# Designing a nanobody against a bacterial STAS domain

A tryptophan on a helix, flanked by small and greasy residues and close to a charged loop, marks this site on a bacterial STAS domain-containing protein. The structures here are computational models, and the outcomes are predictions computed from them, not measured by experiment.

Target sequence: MPKVEVRISGAPEKEKIQSKLAFSAIVKGDVIIQSRLESDATLNDHLVWLWGMLKNERRFLKTLQAEGARISCHCTTSKREIHLLPNAAEMIHLLGIELIIETKSSS

Starting nanobody: QVQLVESGGGLVQAGGSLRLSCAASESLSSFFALGWFRQAPGPEREFVATISYGGGITYYRNSVKGRFTISRDNAKNTVYLQMNNMKPEDTAVYYCAANRRVISSYPEDYEYWGQGTQVTVSS

The predicted pose of the binder on its target:
């Protein structure tokens, strides 16, 4: 099952970001927004979840990026086939962030 | 003080349908997400479905997808769970829940809970 989170790296005043994004946490110097879905959720389910949480914060995210923050959506999965539906792809585009998919071999 | 009151529970035959209602004491727009959980005999409340403020984003437990539909009526401050093609394993106490900050399948993210309504599915 995929693990999906948004990572905000290199931003000043991380506690201020966490205050505005109350469902986030600070982990190893990054602000992390981890998907709160676990019931066999697909990549697309997680991306729709992130859209639901972040769509009204797009200007704030853009401000952070202009201040030098790197913002990306990370997906870790062991699946060999990754399905990204058009609506989820559009949501990532509208958020203006990079989608990074890391596949781990099962050997 | 926020109150959530479930109604519509009861006995239904396998394959039948039932609609649960959850009336909130304040506007649904004050919540970020509302949802339904259920508890059969055992310690855990199991996620069933959630709907976001605005109604555009829904999530379902995989075992109820295609059979259950969560919806809302903002004018009535009410959230519904339409349960179709019911099975004996759907037997549980169903709880309405709400929170002000996150869309979640985890009970610990929900701040407000109803008293529950019993749903029994006979074979």
């Amino acid at each position: 099952m995929p693990k999906v989170e948004v990572r905000i790296s290199g931003a000043p005043e991380k506690e201020k970001i966490q205050s505005k994004l109350a469902f986030s946490a600070i982990v190893k110097g990054d602000v992390i927004i981890q998907s709160r879905l676990e019931s066999d959720a697909t990549l697309n389910d997680h991306l729709v979840w992130l859209w639901g949480m972040l769509k009204n914060e797009r200007r704030f995210l853009k401000t952070l990026q202009a201040e030098g923050a790197r913002i990306s959506c990370h997906c870790t999965t062991s699946k060999r086939e990754i399905h990204l539906l058009p609506n989820a792809a559009e949501m990532i585009h509208l958020l203006g962030i990079e989608l990074i998919i890391e596949t781990k071999s099962s050997s | 003080q926020v109150q959530l009151v479930e109604s519509g529970g009861g006995l239904v035959q396998a394959g039948g349908s039932l609609r649960l209602s959850c009336a909130a004491s304040e506007s649904l727009s004050s919540f970020f997400a509302l949802g339904w959980f259920r508890q059969a005999p055992g310690p855990e409340r199991e996620f069933v479905a959630t709907i976001s403020y605005g109604g555009g984003i829904t999530y379902y437990r995989n075992s109820v997808k295609g059979r259950f539909t969560i919806s809302r009526d903002n004018a009535k401050n009410t959230v519904y769970l339409q349960m179709n093609n019911m099975k004996p394993e759907d037997t549980a106490v169903y709880y309405c829940a709400a929170n002000r900050r996150v869309i979640s399948s985890y009970p610990e993210d929900y701040e407000y809970w109803g008293q529950g309504t019993q749903v029994t599915v006979s074979s």

Numbering runs sequentially along each chain, without an antibody scheme. The tryptophan is target W49, near G52 and M53, and the loop includes R36, L37 and E38. The nanobody initially meets both mainly through its third binding loop, CDR3. Every substitution below is in the nanobody.

## Variant 1

Problem: What happens when neighbouring CDR3 serines become amides, through S104Q and S105N?

Solution: The calculation strongly disfavors the pair, and no reliable complex emerges. In the starting design, S104 only grazes target R36, while S105 hydrogen-bonds to the backbone of R36 and E38. Either longer side chain may disturb this close approach.

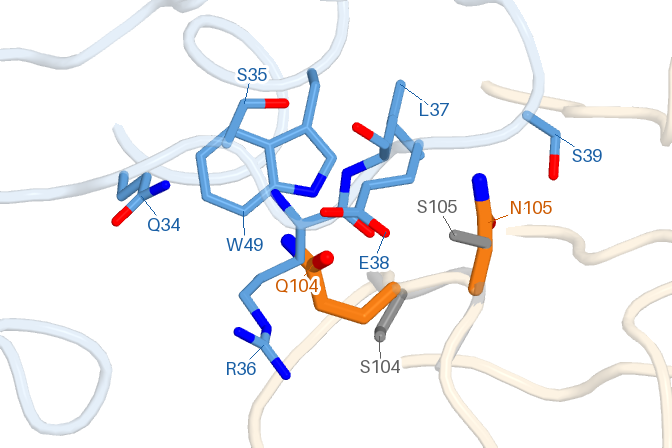
S104Q and S105N are overlaid on the earlier pose near target R36 and E38, with old side chains gray, new ones orange and target residues blue. The close-ups each come from a single predicted structure, whose polar contacts are dashed; the text follows the consensus of the predictions, so the two can differ.

## Variant 2

Problem: How does CDR3 respond to I103V with Y106Q?

Solution: The modelled interaction gets much weaker, leaving the binding geometry uncertain. In the starting design, I103 rests against target W49, G52 and M53 and hydrogen-bonds to W49 through backbone, while Y106 lies against R36. Valine is shorter and glutamine has no ring, so lost contact surface is a plausible cause.

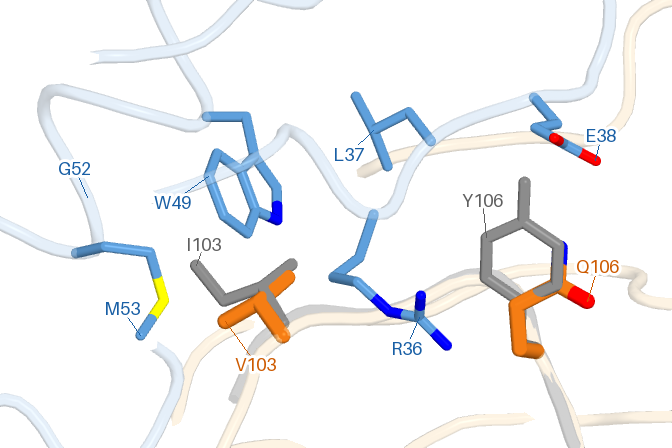
I103V and Y106Q are overlaid on the earlier pose near target R36, W49 and M53.

## Variant 3

Problem: What follows from Y59W in CDR2 together with R101V and I103W in CDR3?

Solution: This variant is heavily disfavored by the calculation and cannot be placed with confidence. The original Y59 contacts target L37 and D45, R101 brushes F23 and M53, and I103 sits against W49. Tryptophan may be too bulky at either occupied position, though no substitution is tested alone.

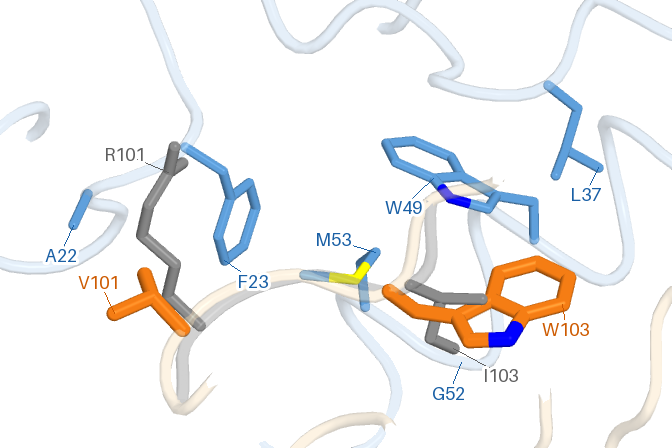
R101V and I103W are overlaid on the earlier pose near target F23, W49 and M53.

## Variant 4

Problem: Does enlarging CDR3 with I103Y, S104R and Y106W help or hinder?

Solution: The modelled interaction weakens sharply, with no dependable binding arrangement. Tyrosine brings a polar hydroxyl to where I103 meets target W49 and M53. Arginine adds positive charge beside target R36, and tryptophan widens the ring lying against it. Crowding or repulsion could be responsible.

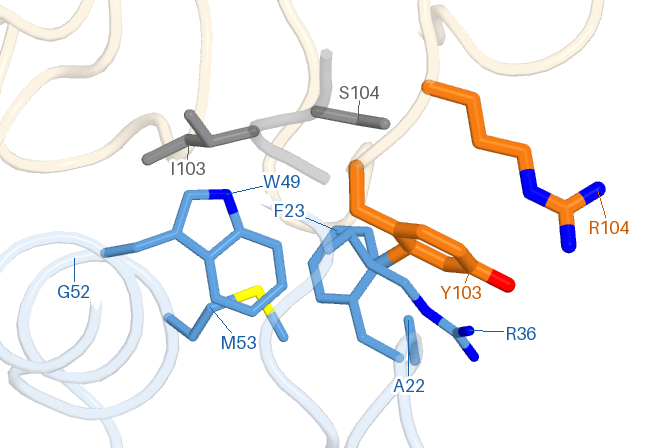
I103Y and S104R are shown near target R36, W49 and M53.

## Variant 5

Problem: What is the effect of F32I in CDR1 plus Y106H and D109Y in CDR3?

Solution: The calculation disfavors them by a wide margin and settles on no trustworthy complex. The original F32 touches target M53, while Y106 leans on R36 and D109 forms a salt bridge with it. Tyrosine cannot replace that negative charge, which is one possible cost.

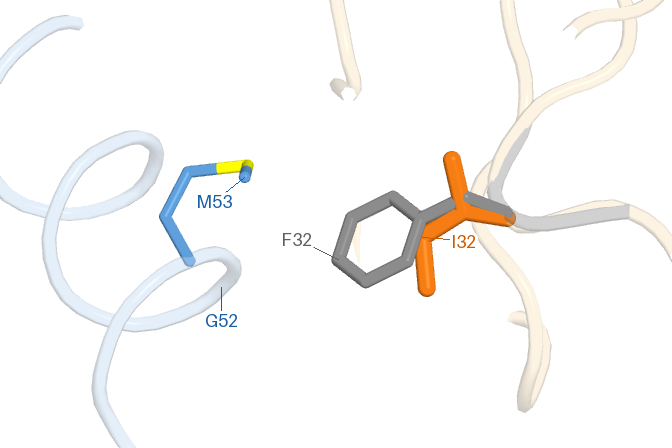
F32I is overlaid on the earlier pose beside target G52 and M53.

## Variant 6

Problem: How do V102I, I103F and P107A, all in CDR3, compare with the starting design?

Solution: The modelled interaction gets stronger, making this the best design so far. I102 keeps valine's contacts with target R36 and M53 and also reaches W49. F103 gives up G52 and M53 for L37, while retaining the W49 contact and backbone hydrogen bond. Neither proline nor alanine at 107 steadily touches the target. Fuller hydrophobic coverage around W49 may explain the gain, and all three substitutions carry forward.

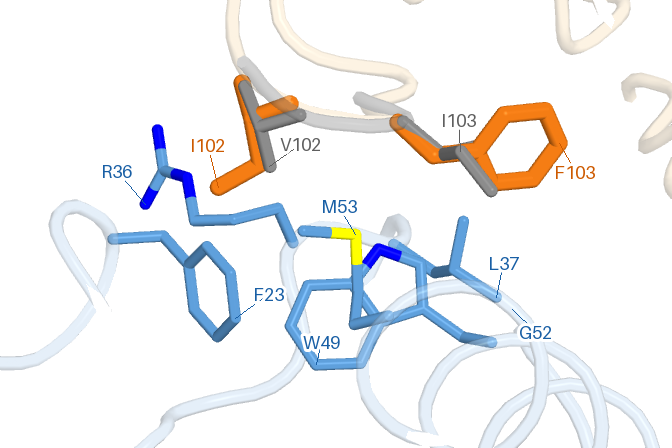
V102I and I103F are shown among target R36, L37, W49 and M53.

## Variant 7

Problem: What do the CDR3 substitutions S104N and Y106F do to this new design?

Solution: They are strongly disfavored by the calculation, which yields no convincing placement. In the best design so far, S104 hydrogen-bonds to the backbone of target R36, and Y106 lies along R36 and L37, bonding to the L37 backbone. Asparagine may fit poorly in the serine's space, but the pair cannot separate that from the loss of the tyrosine hydroxyl.

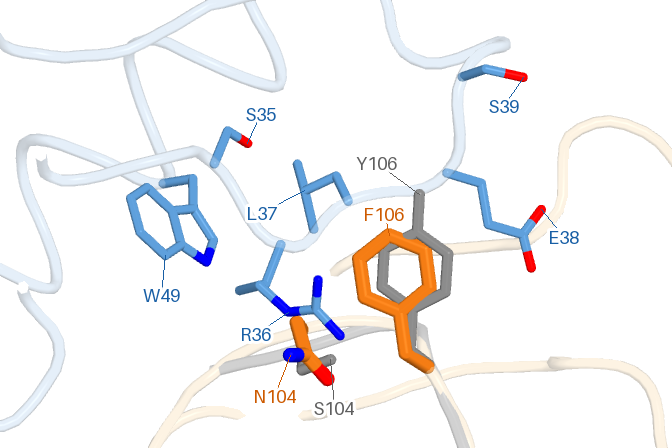
S104N and Y106F are overlaid on the earlier pose along target R36, L37 and E38.

## Variant 8

Problem: How does the design fare with F32V in CDR1 and F103A and S105T in CDR3?

Solution: The modelled interaction gets weaker. V32 loses phenylalanine's contact with target M53. A103 still touches W49 but loses L37 and the backbone hydrogen bond. T105 preserves serine's bonds to the target loop and adds an L37 contact and another bond to the R36 backbone, apparently too little to offset the missing rings.

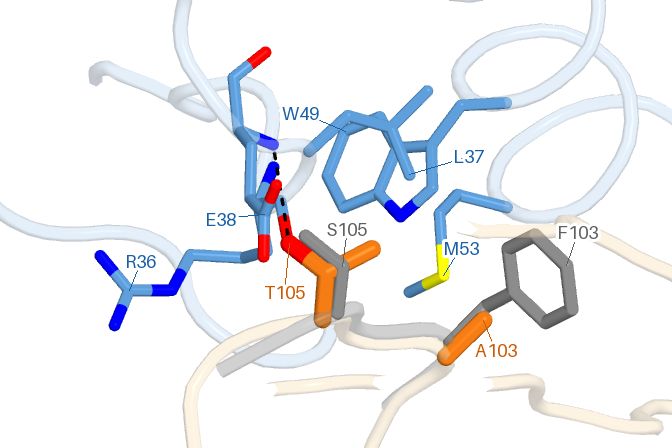
F103A and S105T are shown near target L37, E38 and W49.

## Variant 9

Problem: What results from S52L and G54D in CDR2 combined with Y106F in CDR3?

Solution: The calculation favors this variant, and it becomes the best design so far. Positions 52 and 54 previously made no lasting contact. Now L52 settles against target G52, where the lack of a side chain leaves room, and D54 forms a salt bridge with target K55. The unchanged Y53 gains a hydrogen bond to target N56.

F106 stays against target R36 and L37 but loses the hydrogen bond to L37. That bond is evidently dispensable here, which shifts suspicion in variant 7 toward S104N.

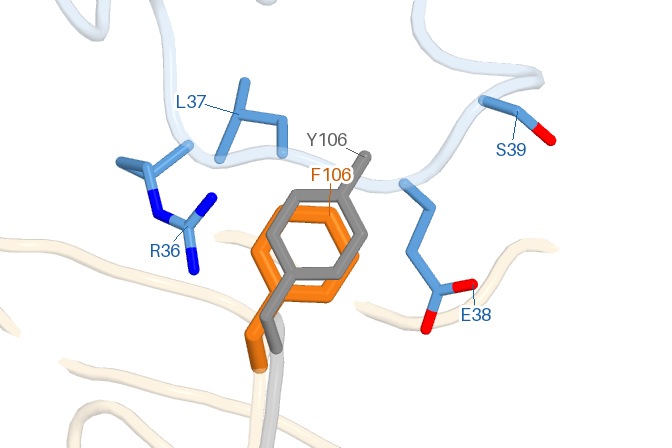
Y106F is shown beside target R36, L37 and E38.

## Variant 10

Problem: What is the result of pairing I57N in CDR2 with F103A in CDR3?

Solution: A much weaker modelled interaction results. N57 abandons isoleucine's contacts with target V48 and W51. A103 keeps the backbone hydrogen bond to W49 but no longer rests against it or L37. F106 picks up target E38, yet that seemingly cannot repay the lost hydrophobic contact along the helix.

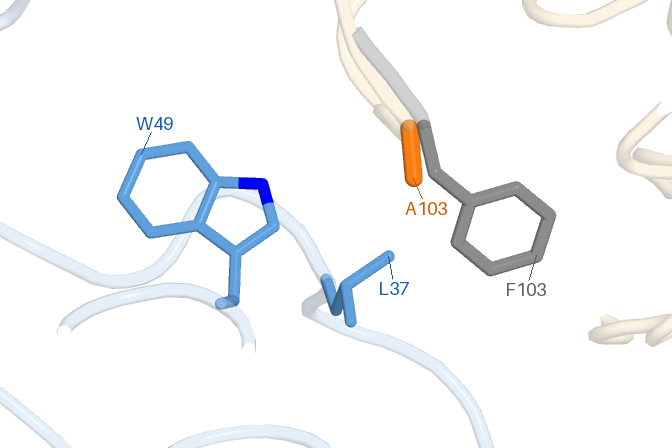
F103A is shown near target L37 and W49, with the earlier nanobody overlaid on the new pose.

## Variant 11

Problem: How does the calculation treat Y53W in CDR2 with I102E in CDR3?

Solution: It disfavors them heavily, and the nanobody's position becomes uncertain. Tryptophan removes the hydroxyl of Y53, the hydrogen-bond partner of target N56. Glutamate replaces an isoleucine nestled among target F23, R36, W49 and M53. Despite the nearby arginine, burying a charge in these mostly nonpolar surroundings is probably costly.

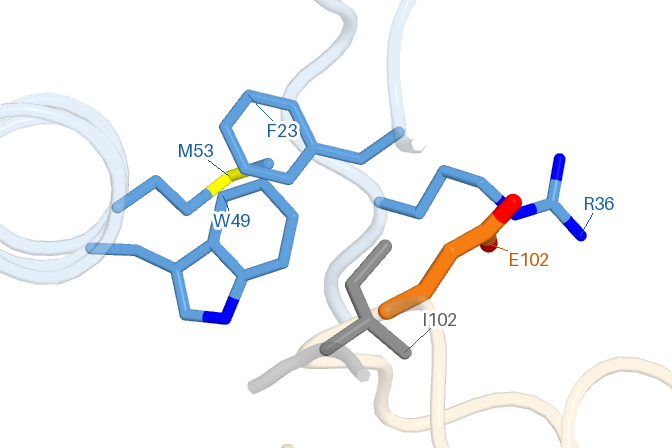
I102E is shown among target F23, R36, W49 and M53.

## Variant 12

Problem: What happens if L52S, F103I and F106Y restore these starting residues?

Solution: The modelled interaction is essentially unchanged, so the best design so far stands. S52 loses target G52, but I103 trades L37 for G52 and M53 while holding W49, and I57 also reaches G52. Y106 recovers its hydrogen bond to the L37 backbone. These changes may offset one another. D54 remains, hinting that it contributes to the gain in variant 9.

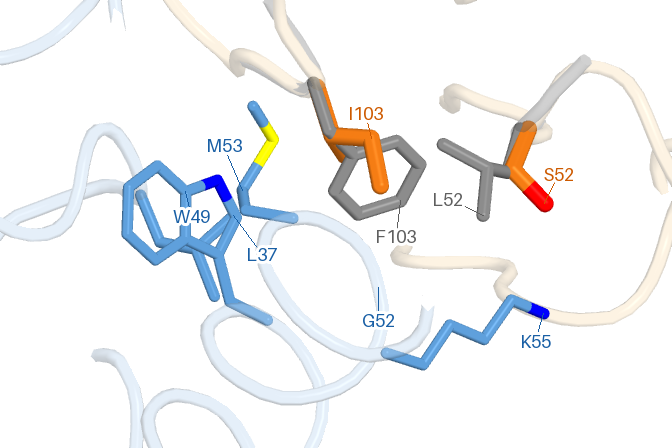
L52S and F103I are shown near target W49, G52 and M53.

## Variant 13

Problem: Where do L52N in CDR2 and I102W and S104V in CDR3 lead?

Solution: The modelled interaction becomes far weaker, without a credible docked structure. Asparagine replaces the leucine against target G52, and branched valine replaces the serine skimming R36. Since position 52 can accept a polar serine, overfilling the space of I102 between target F23, W49 and M53, or altering 104, seems the likelier cause.

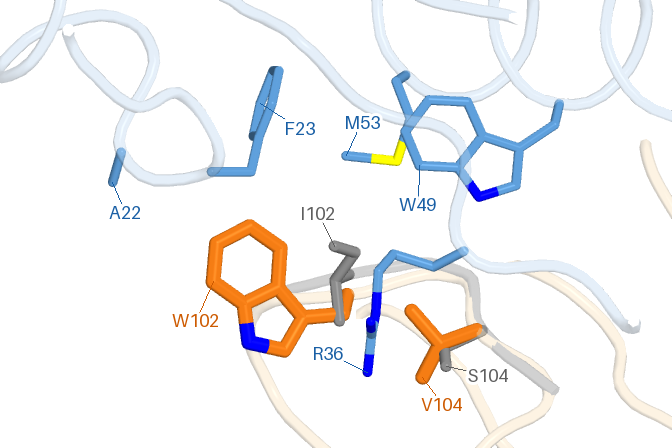
I102W and S104V are overlaid on the earlier pose near target F23, R36 and W49.

## Variant 14

Problem: What do F103L and S105Q change in CDR3?

Solution: The pair is favored by the calculation and becomes the best design so far. L103 releases target L37 but keeps its contact and backbone hydrogen bond with W49. Q105 retains the backbone-to-backbone bond with R36 and the bond to the E38 backbone, drops serine's extra bond to R36, and lies across L37 and E38.

Elsewhere, nanobody Y59 gains contact with target W49 and hydrogen bonds to the D45 and W49 backbone. It leaves target A41, and nanobody F47 leaves E38. The gain may come from this wider resettling as much as from either side chain.

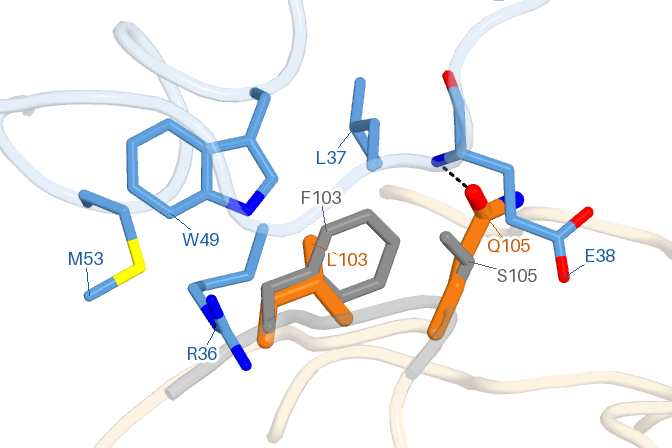
F103L and S105Q are shown near target L37, E38 and W49.

## Variant 15

Problem: How does F32N in CDR1 play out alongside L103N and D109Y in CDR3?

Solution: The calculation strongly disfavors the combination and finds no secure binding mode. Polar asparagines replace the hydrophobic partners of target M53 and W49, and D109Y removes a charge paired with R36. Any of these could account for the drop.

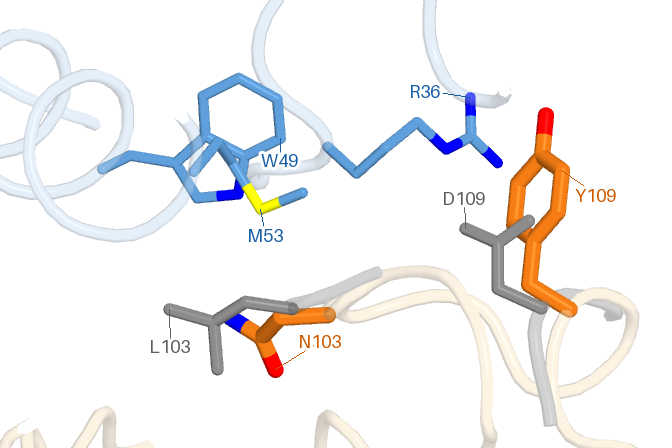
L103N and D109Y are overlaid on the earlier pose near target R36, W49 and M53.

## Variant 16

Problem: What comes of I57Y and Y59H in CDR2?

Solution: The modelled interaction gets considerably weaker, and the predicted complex is unreliable. Tyrosine may crowd the place where I57 meets target V48. Histidine is shorter than Y59 and may be unable to reproduce its contacts with target L37, D45 and W49 or its hydrogen bonds to the helix backbone.

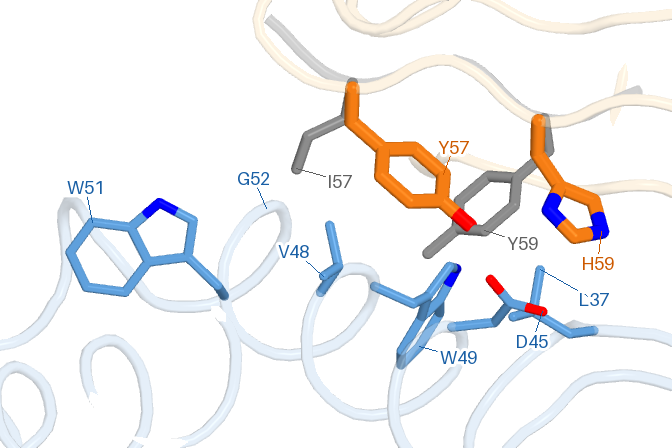
I57Y and Y59H are shown near target D45, V48 and W49.

## What this target wants from a binder

Variant 14 is the best overall, with a confidently modelled interface and a predicted interaction far stronger than the starting design's. It carries S52L, G54D, V102I, I103L, S105Q, Y106F and P107A.

Final nanobody: QVQLVESGGGLVQAGGSLRLSCAASESLSSFFALGWFRQAPGPEREFVATILYDGGITYYRNSVKGRFTISRDNAKNTVYLQMNNMKPEDTAVYYCAANRRILSQFAEDYEYWGQGTQVTVSS

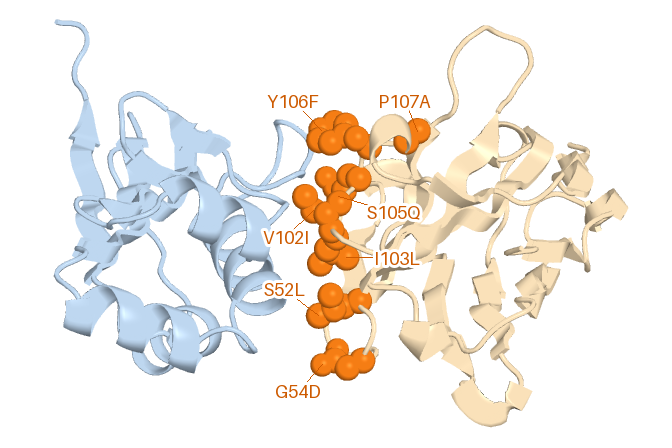
The final complex shows the target in pale blue and the nanobody in pale orange, with side chains that differ from the start as orange spheres.

Around target W49 and M53, the predictions favor hydrophobic side chains of moderate size: isoleucine at nanobody position 102, leucine, isoleucine or phenylalanine at 103, and phenylalanine at 32. Along the target's R36 to E38 loop, they favor serine at 104, glutamine or serine at 105, and phenylalanine or tyrosine at 106, with acidic E108 and D109 pairing with R36.

In CDR2, they favor I57 and Y59 against the helix, Y53 by target N56, and D54 opposite target K55. Position 52 appears more forgiving.

Because substitutions come in groups, individual warnings are tentative. The predictions argue against tryptophan or glutamate at 102, very small, polar or oversized residues at 103, anything larger than serine at 104, and removal of the charge at 109.